Recognition of a tRNA methyltransferase by a minibinder

The surface covered by the binder has two parts: an exposed strand near the target's C terminus, and a neighboring helical patch that mixes basic and nonpolar side chains. The target is tRNA (cytidine(56)-2'-O)-methyltransferase from Methanococcus maripaludis, and the binder is a 67-residue minibinder. All structures and binding effects described here are predicted by computation, not measured in a laboratory.

Target sequence: MTIEILRLGHRGERDKRISTHVALTSRALGAKKIIFTEEDKHVKESVERIVDSWGGDFKFEVVKSWRTYTKRFKDNGIVVHLTMYGENINKIMTEIREDISKTNKNLLLIIGAEKVPREAYDLADYNLSVGNQPHSEVAALAIFLDRLTEGKTLYSEYNDAKIKVTPSKSEKCVFVEKD

Starting binder sequence: GEPDDADLDPYDRDLKLRARAIEIMDELERRTGSKDHRFSARGYNVRVIMFKDEKGRTVYLITIRPQ

Structure prediction before any mutation:
């Protein structure tokens, strides 16, 4: 099973940091790629720099039509849309995990639109809230991914990383490979 | 002192500190031949141990503590 993240509604200079944090959180919590509808060079370069140093094969992608991409994904995938107006994660996460287990389908997670197109709701197999209070889309993403993976990605390691953290109670401790 | 927040990489806050620590370590190892050094860099106490991994690649173990 693979996890892909589609962030809608990227707005140039305003969103550079939030989109980068979404991408890096996605990578850290087990997503295989982040997909935007617009290429932001700053976001792309920041993500690629992290992947080069910290390892893995996480991908930055841009699609011309998110609707076409999502429709094609549904042929063999499950689409989840994160929205504060959706059904509570506590009610439906078990159903989502069971659906994945039975079908071995891949998952597309749609996030990020301030003015969500009706079609995002219609195309999604699940419209899900991480609570029905306003909060950060990065927080919603993180909680969803962690609930989906049951915390397993927090132990993830990348064998090709040039930089690897050694956990410590009292200090910052890292291995760094010389180029 | 500690480094100014404006001097930090927004997505990898220790990037510059690690780079500086490695520069200092390489100079100290070149001068002394020792592969285990402690020094101050950018307002932190730093220890660096240099060694070869199983594939012969040079690796630094970097330990960082505030002063």
């Amino acid at each position: 099973m693979t996890i892909e993240i589609l962030r809608l509604g990227h707005r140039g200079e305003r969103d550079k940091r939030i989109s980068t944090h979404v991408a890096l959180t996605s990578r850290a919590l087990g997503a295989k790629k982040i997909i935007f509808t617009e290429e932001d060079k700053h976001v792309k370069e920041s993500v690629e720099r992290i992947v080069d140093s910290w390892g893995g094969d996480f991908k930055f992608e841009v699609v011309k039509s998110w609707r076409t991409y999502t429709k094609r994904f549904k042929d063999n995938g499950i689409v989840v849309h994160l929205t504060m107006y959706g059904e509570n994660i506590n009610k439906i996460m078990t159903e989502i995990r069971e659906d994945i287990s039975k079908t071995n389908k891949n998952l597309l997670l749609i996030i990020g639109a301030e003015k969500v197109p009706r079609e995002a709701y219609d195309l999604a197999d699940y419209n899900l809230s991480v609570g029905n209070q306003p909060h950060s889309e990065v927080a919603a993403l993180a909680i969803f991914l962690d609930r989906l993976t049951e915390g397993k990605t927090l132990y993830s390691e990348y064998n090709d990383a040039k930089i690897k953290v050694t956990p410590s109670k009292s200090e910052k401790c890292v291995f760094v490979e010389k180029d | 002192g500690e480094p100014d927040d404006a001097d930090l990489d927004p997505y990898d806050r220790d990037l510059k500190l690690r780079a500086r620590a490695i520069e200092i370590m390489d100079e100290l190892e070149r001068r002394t031949g020792s592969k285990d050094h402690r020094f101050s860099a950018r307002g932190y106490n730093v220890r660096v141990i240099m060694f070869k991994d199983e594939k012969g690649r040079t690796v630094y173990l970097i330990t960082i503590r505030p002063q």

The binder's third strand pairs with the target strand through backbone hydrogen bonds, while its first helix and the preceding loop reach the helical patch. Each design is compared with the template, the best sequence so far, which at first is the starting binder.

The first design carries R57Y, replacing a third-strand arginine that forms a salt bridge with target Glu177. The modelled interaction gets weaker, and the mutation is dropped. The tyrosine finds no lasting partner, and binder Asp9 and Asp12 lose their contacts with target Arg49 and Trp54. With changes so far apart, the cost cannot be assigned to the Glu177 bridge alone.

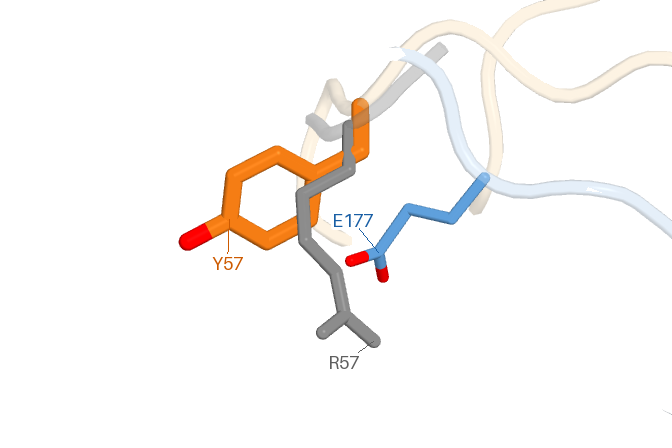
R57Y beside target Glu177, with the old side chain in gray, the new one in orange and the target in blue. Throughout, dashed lines are the polar contacts of just the one model drawn; a bond that most other predictions lack is treated as absent in the text.

R18F and I64A replace a first-helix arginine lying against target Ile163 and a third-strand isoleucine lying against target Lys172. The calculation favors the pair, which enters the template. Phe18 touches target Ile163 and Val174, while Ala64 keeps only the backbone hydrogen bond to Lys172. Binder Asp12 takes over from Asp9 as the partner of target Arg49. A nonpolar residue plausibly suits Ile163 and Val174 better than a charged one, although neither mutation is tested alone.

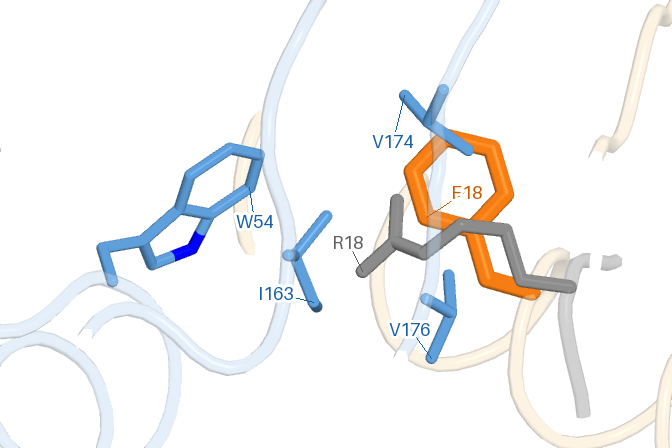
R18F with target Trp54, Ile163, Val174 and Val176.

In the first helix, Y11S removes a ring that rests on target Leu24 and Ile50, and F18M removes the one against target Ile163 and Val174. This design is strongly disfavored by the calculation and is set aside. Ser11 makes no persistent contact, and Met18 reaches only Val174. Serine is probably too small and polar to cover the surface that tyrosine does, though the methionine may share the cost.

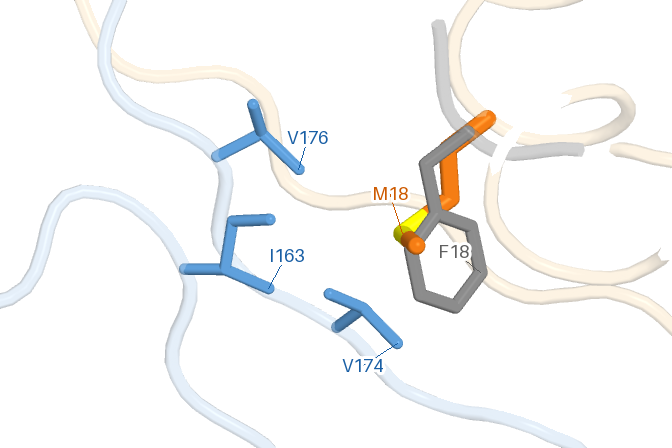
F18M with target Ile163, Val174 and Val176.

L61K alters a third-strand leucine in contact with target Phe175. The modelled interaction becomes slightly stronger, so Lys61 is carried forward. Lysine touches the same ring, presumably through its hydrocarbon stem while its charged tip stays in water. The contacts do not explain the small gain.

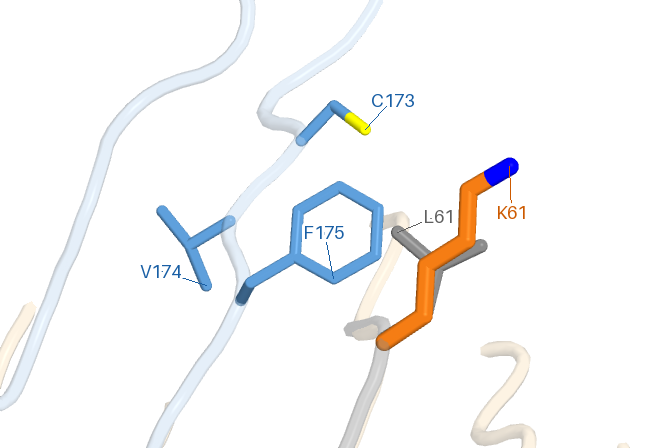
L61K with target Cys173, Val174 and Phe175.

Further along that strand, T63L replaces a threonine touching target Glu171 and Cys173. The calculation is essentially indifferent, and the template keeps threonine. Leucine meets both partners, which suggests that the hydroxyl group is dispensable here.

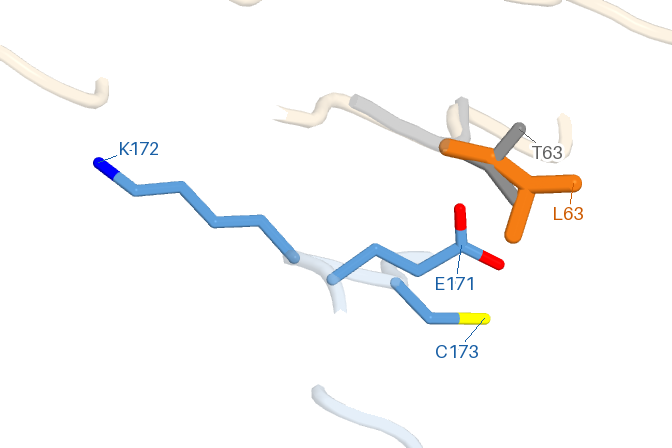
T63L with target Glu171, Lys172 and Cys173.

D9E lengthens a loop residue hydrogen-bonded to target His21, and L15E replaces a first-helix leucine lying against target Trp54. Together they strengthen the modelled interaction, and both are kept. Glu9 retains the His21 bond and adds a salt bridge to target Arg17. Glu15 hydrogen-bonds to target Ser53 and Trp54 while resting against Trp54 and Ile163. Glutamate appears to offer extra reach at one site and a polar tip at the other, but their shares of the gain are unresolved.

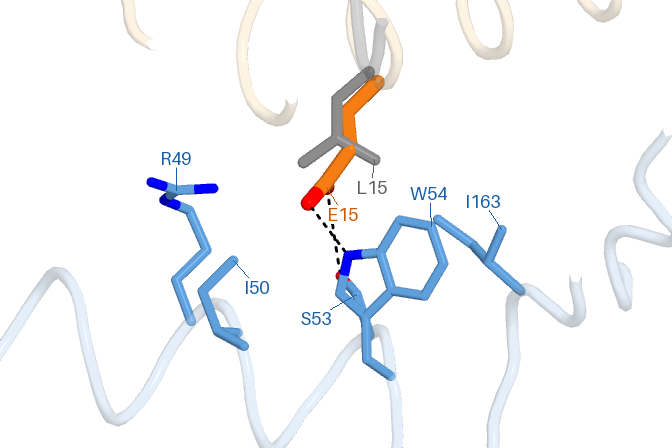
L15E with target Arg49, Ile50, Ser53, Trp54 and Ile163.

R57N and V59W change the third-strand arginine paired with target Glu177 and the valine touching target Phe175. The design is slightly favored by the calculation and becomes the template. Asn57 only grazes Glu177, whereas Trp59 spreads across target Lys164, Phe175, Val176 and Glu177. Either mutation could supply the gain, and the salt bridge is evidently not required in this setting.

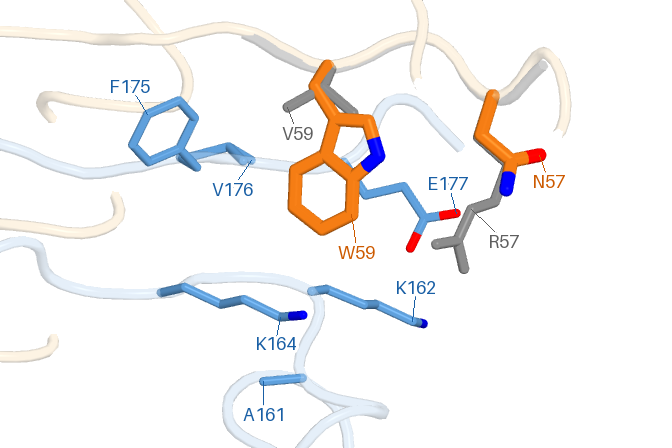
V59W and R57N with target residues including Lys164, Phe175, Val176 and Glu177.

Y60V and I62Y fall in the middle of the paired strand. Binder Tyr60 lies against target Lys178 and bonds to the backbone of target Val176, while binder Ile62 meets target Val174 through both backbone and side chain. The modelled interaction gets much weaker, and the template stands. Both backbone pairings survive and Tyr62 still touches Val174, but Val60 loses Lys178. Strand pairing alone seems insufficient, and the cost may come from lost coverage at 60, added bulk at 62, or both.

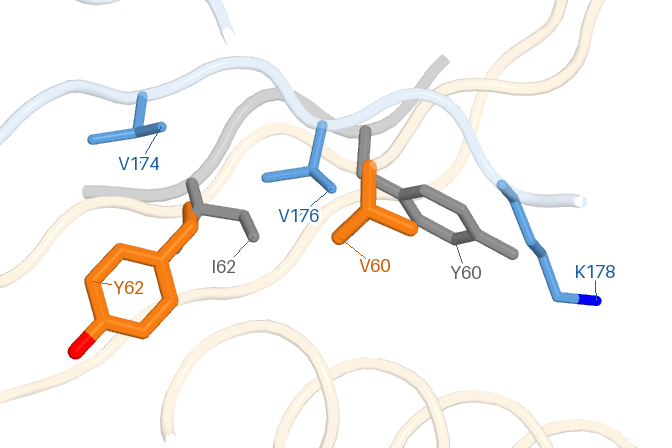
I62Y and Y60V with target Val174, Val176 and Lys178.

W59K replaces the tryptophan spanning target Lys164 and Phe175 through Glu177, and Y60W enlarges the ring beside target Lys178. The calculation disfavors the combination, so neither is retained. Trp60 preserves the tyrosine's contacts, but Lys59 touches only Glu177, and binder Thr58 loses its backbone bond to Lys178. Uncovering Phe175 and loosening this end of the pairing may account for the result.

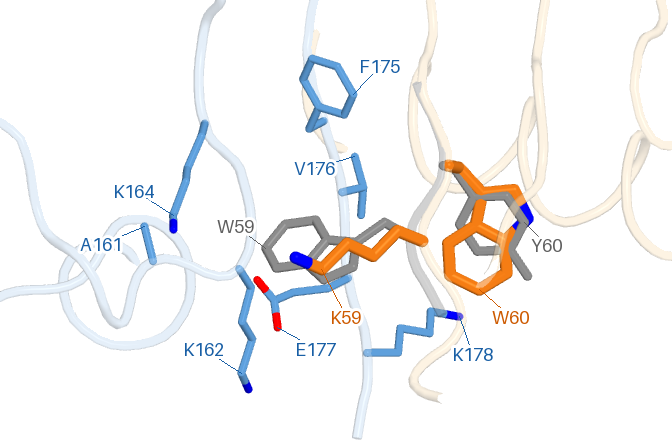
W59K and Y60W with target residues including Lys164, Phe175, Glu177 and Lys178.

Y44D removes a second-strand tyrosine that touches and hydrogen-bonds to target Lys172, while T63V alters the residue against target Glu171 and Cys173. A large weakening of the modelled interaction follows, and the design is discarded. Asp44 scarcely reaches Lys172 despite its opposite charge, Val63 keeps only Glu171, and binder Glu9 loses target Arg17 and His21. Because position 63 tolerates nonpolar leucine, the missing tyrosine is the likelier cause, although it is not isolated.

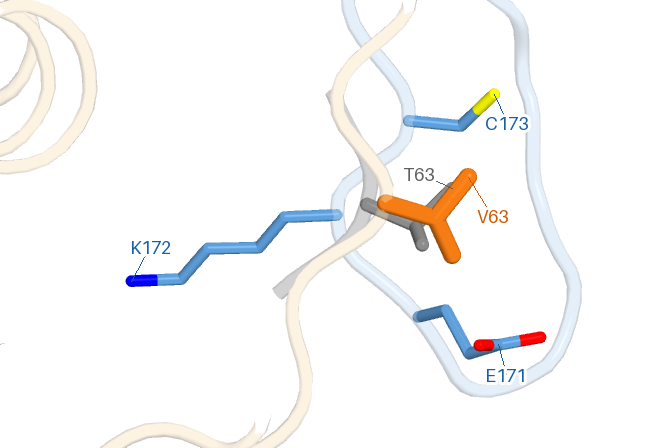
T63V with target Glu171, Lys172 and Cys173.

W59L and I62Q replace the tryptophan over target Phe175 and its neighbors, and the isoleucine against target Val174. The calculation strongly disfavors this design, leaving the template unchanged. The binder cannot be placed reliably, so no new contacts can be described. A polar glutamine may be a poor partner for Val174, but that is conjecture.

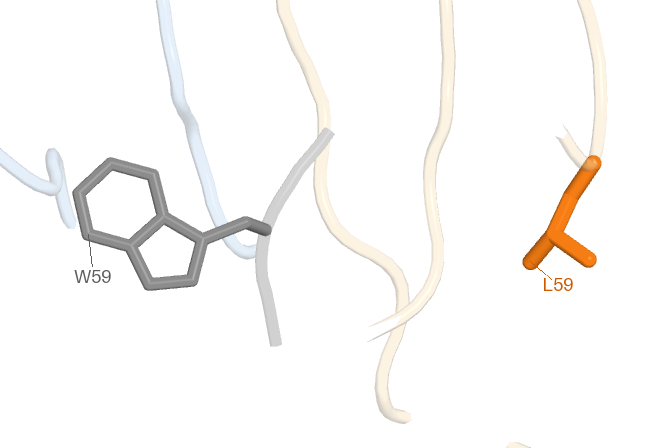
W59L, with the old binder laid onto the new pose and no target residue near enough to draw.

D53N changes a second-strand aspartate with no regular target partner, and W59V returns the broadly contacting tryptophan to valine. The modelled interaction stays about level, and neither mutation is adopted. Val59 touches target Phe175 and Glu177, while binder Asn53 and Asn57 both hydrogen-bond to Glu177. These bonds may offset the smaller contact area, or the large ring may simply add little.

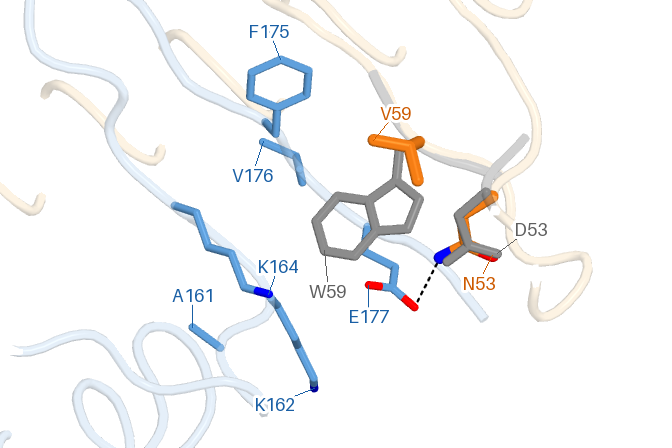
W59V and D53N with target residues including Lys164, Phe175 and Glu177.

In the first helix, D12E extends the aspartate that forms a salt bridge with target Arg49, and F18V shrinks the residue against target Val174. The calculation shows no clear preference, so the template remains. Glu12 only brushes Arg49, and Val18 makes a marginal contact with target Val176. The thinner contacts do not explain the even result, but they suggest that position 18 need not be aromatic.

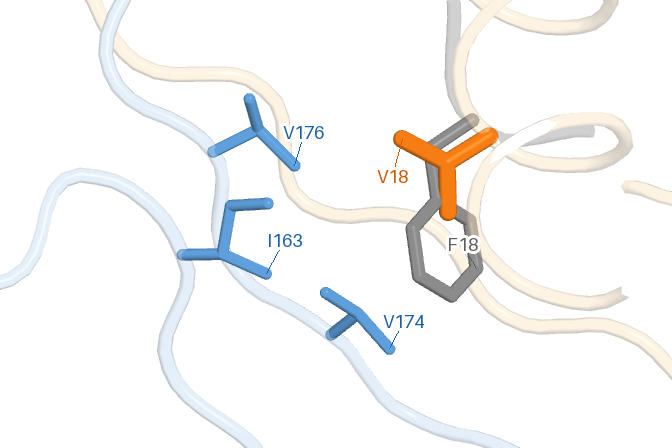
F18V with target Ile163, Val174 and Val176.

Another design joins D12E, at the partner of target Arg49, to W59V, at the tryptophan over target Lys164 and Phe175 through Glu177. Little changes in modelled strength, and the template is retained. Here Glu12 keeps the salt bridge, and Val59 touches only Phe175. Either acidic residue appears acceptable at position 12.

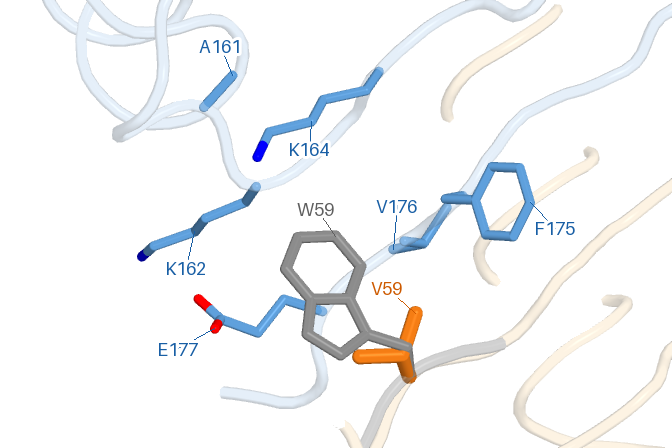
W59V with target residues including Lys164, Phe175, Val176 and Glu177.

E15V replaces a helix glutamate that, in this template, pairs with target Arg49, hydrogen-bonds to target Trp54 and touches target Ile163. With it, F51W enlarges a second-strand ring against target Phe175. The modelled interaction is far weaker, and both are dropped. Val15 still touches Trp54 and Ile163 but makes no polar bonds. Trp51 stays on Phe175, while binder Trp59 loses that ring and target Lys164. Lost polar bonds and competition between the binder's tryptophans are both plausible causes.

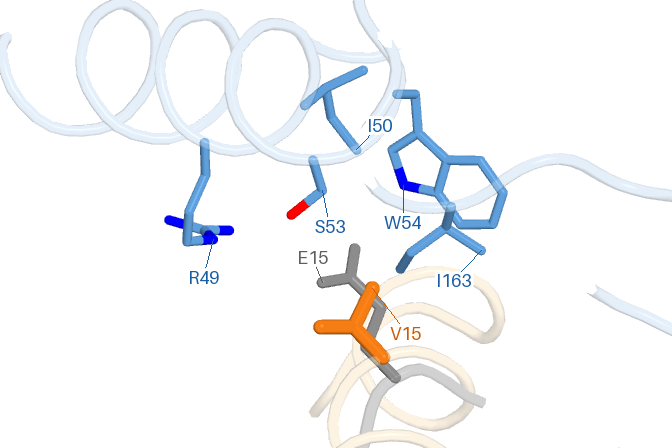
E15V with target Arg49, Ile50, Ser53, Trp54 and Ile163.

W59V is next combined with T63K, changing the tryptophan over target Phe175 and the threonine against target Glu171 and Cys173. The pair is disfavored by the calculation and is not kept. Val59 retains Phe175, and Lys63 keeps both partners and adds a salt bridge to Glu171, but binder Glu15 loses its bridge to target Arg49. Given the earlier tolerance of Val59, lysine is the likelier liability despite its new charge pair.

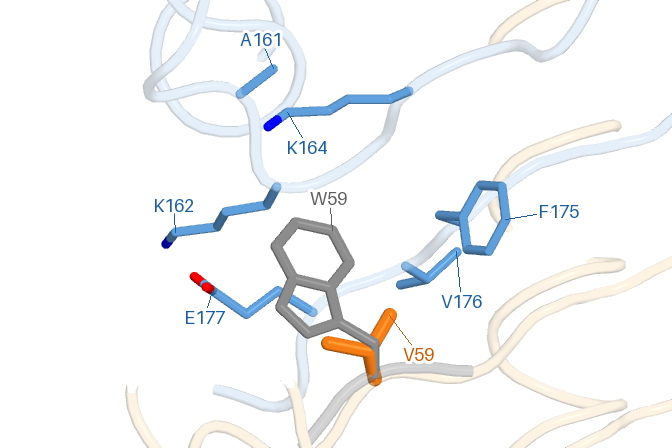
W59V near target Ala161, Lys162, Lys164 and Phe175 through Glu177.

W59V alone removes the ring that meets target Lys164, Phe175, Val176 and Glu177. The modelled interaction is about as strong as before, and the template keeps tryptophan. Val59 touches Phe175, and binder Asn57 gains a hydrogen bond to Glu177. This supports Lys63 as the source of the preceding loss, and it cautions against crediting tryptophan for the slight gain that came with R57N and V59W.

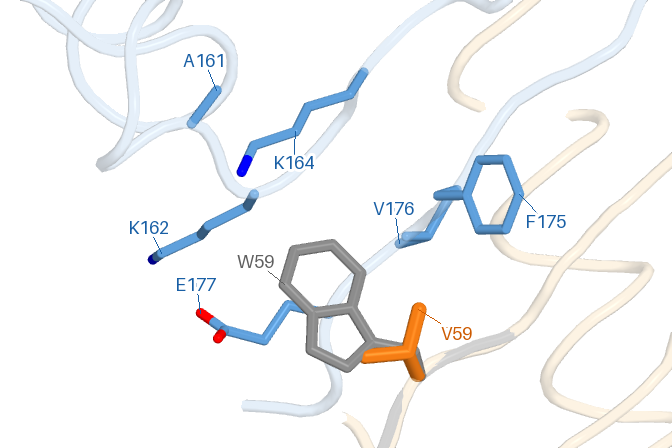
W59V beside target residues including Lys164, Phe175 and Glu177.

The best design overall carries D9E, L15E, R18F, R57N, V59W, L61K and I64A. The calculation favors it by a large margin over the starting binder, and its interface is predicted with confidence.

Final binder sequence: GEPDDADLEPYDRDEKLFARAIEIMDELERRTGSKDHRFSARGYNVRVIMFKDEKGNTWYKITARPQ

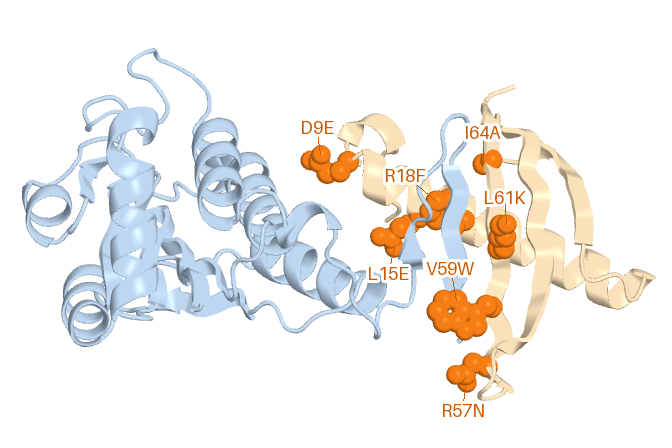
The final complex, with the target in pale blue, the binder in pale orange and side chains that differ from the start as orange spheres.

Against this target, the predictions favor a binder strand whose positions 58, 60, 62 and 64 bond to the backbone of target Lys178, Val176, Val174 and Lys172. The preferred side chains around this pairing are binder Tyr60 against Lys178, Ile62 against Val174 and Tyr44 against Lys172, with Phe51, Lys61 and either tryptophan or valine at 59 gathered on target Phe175. Binder position 63 accepts threonine or leucine.

Along the binder's loop and first helix, the predictions favor acidic and nonpolar residues working together: Glu9 for target Arg17 and His21, either acid at 12 for target Arg49, Glu15 for target Arg49 and Trp54, Tyr11 over target Leu24 and Ile50, and phenylalanine or valine at 18 facing the target strand.

They disfavor tyrosine at binder position 57 and, by inference, lysine at 63. The largest predicted losses come in designs that replace binder Tyr11, Glu15, Tyr44 or Ile62, always alongside a second mutation, so these residues are best preserved even though their individual contributions remain uncertain.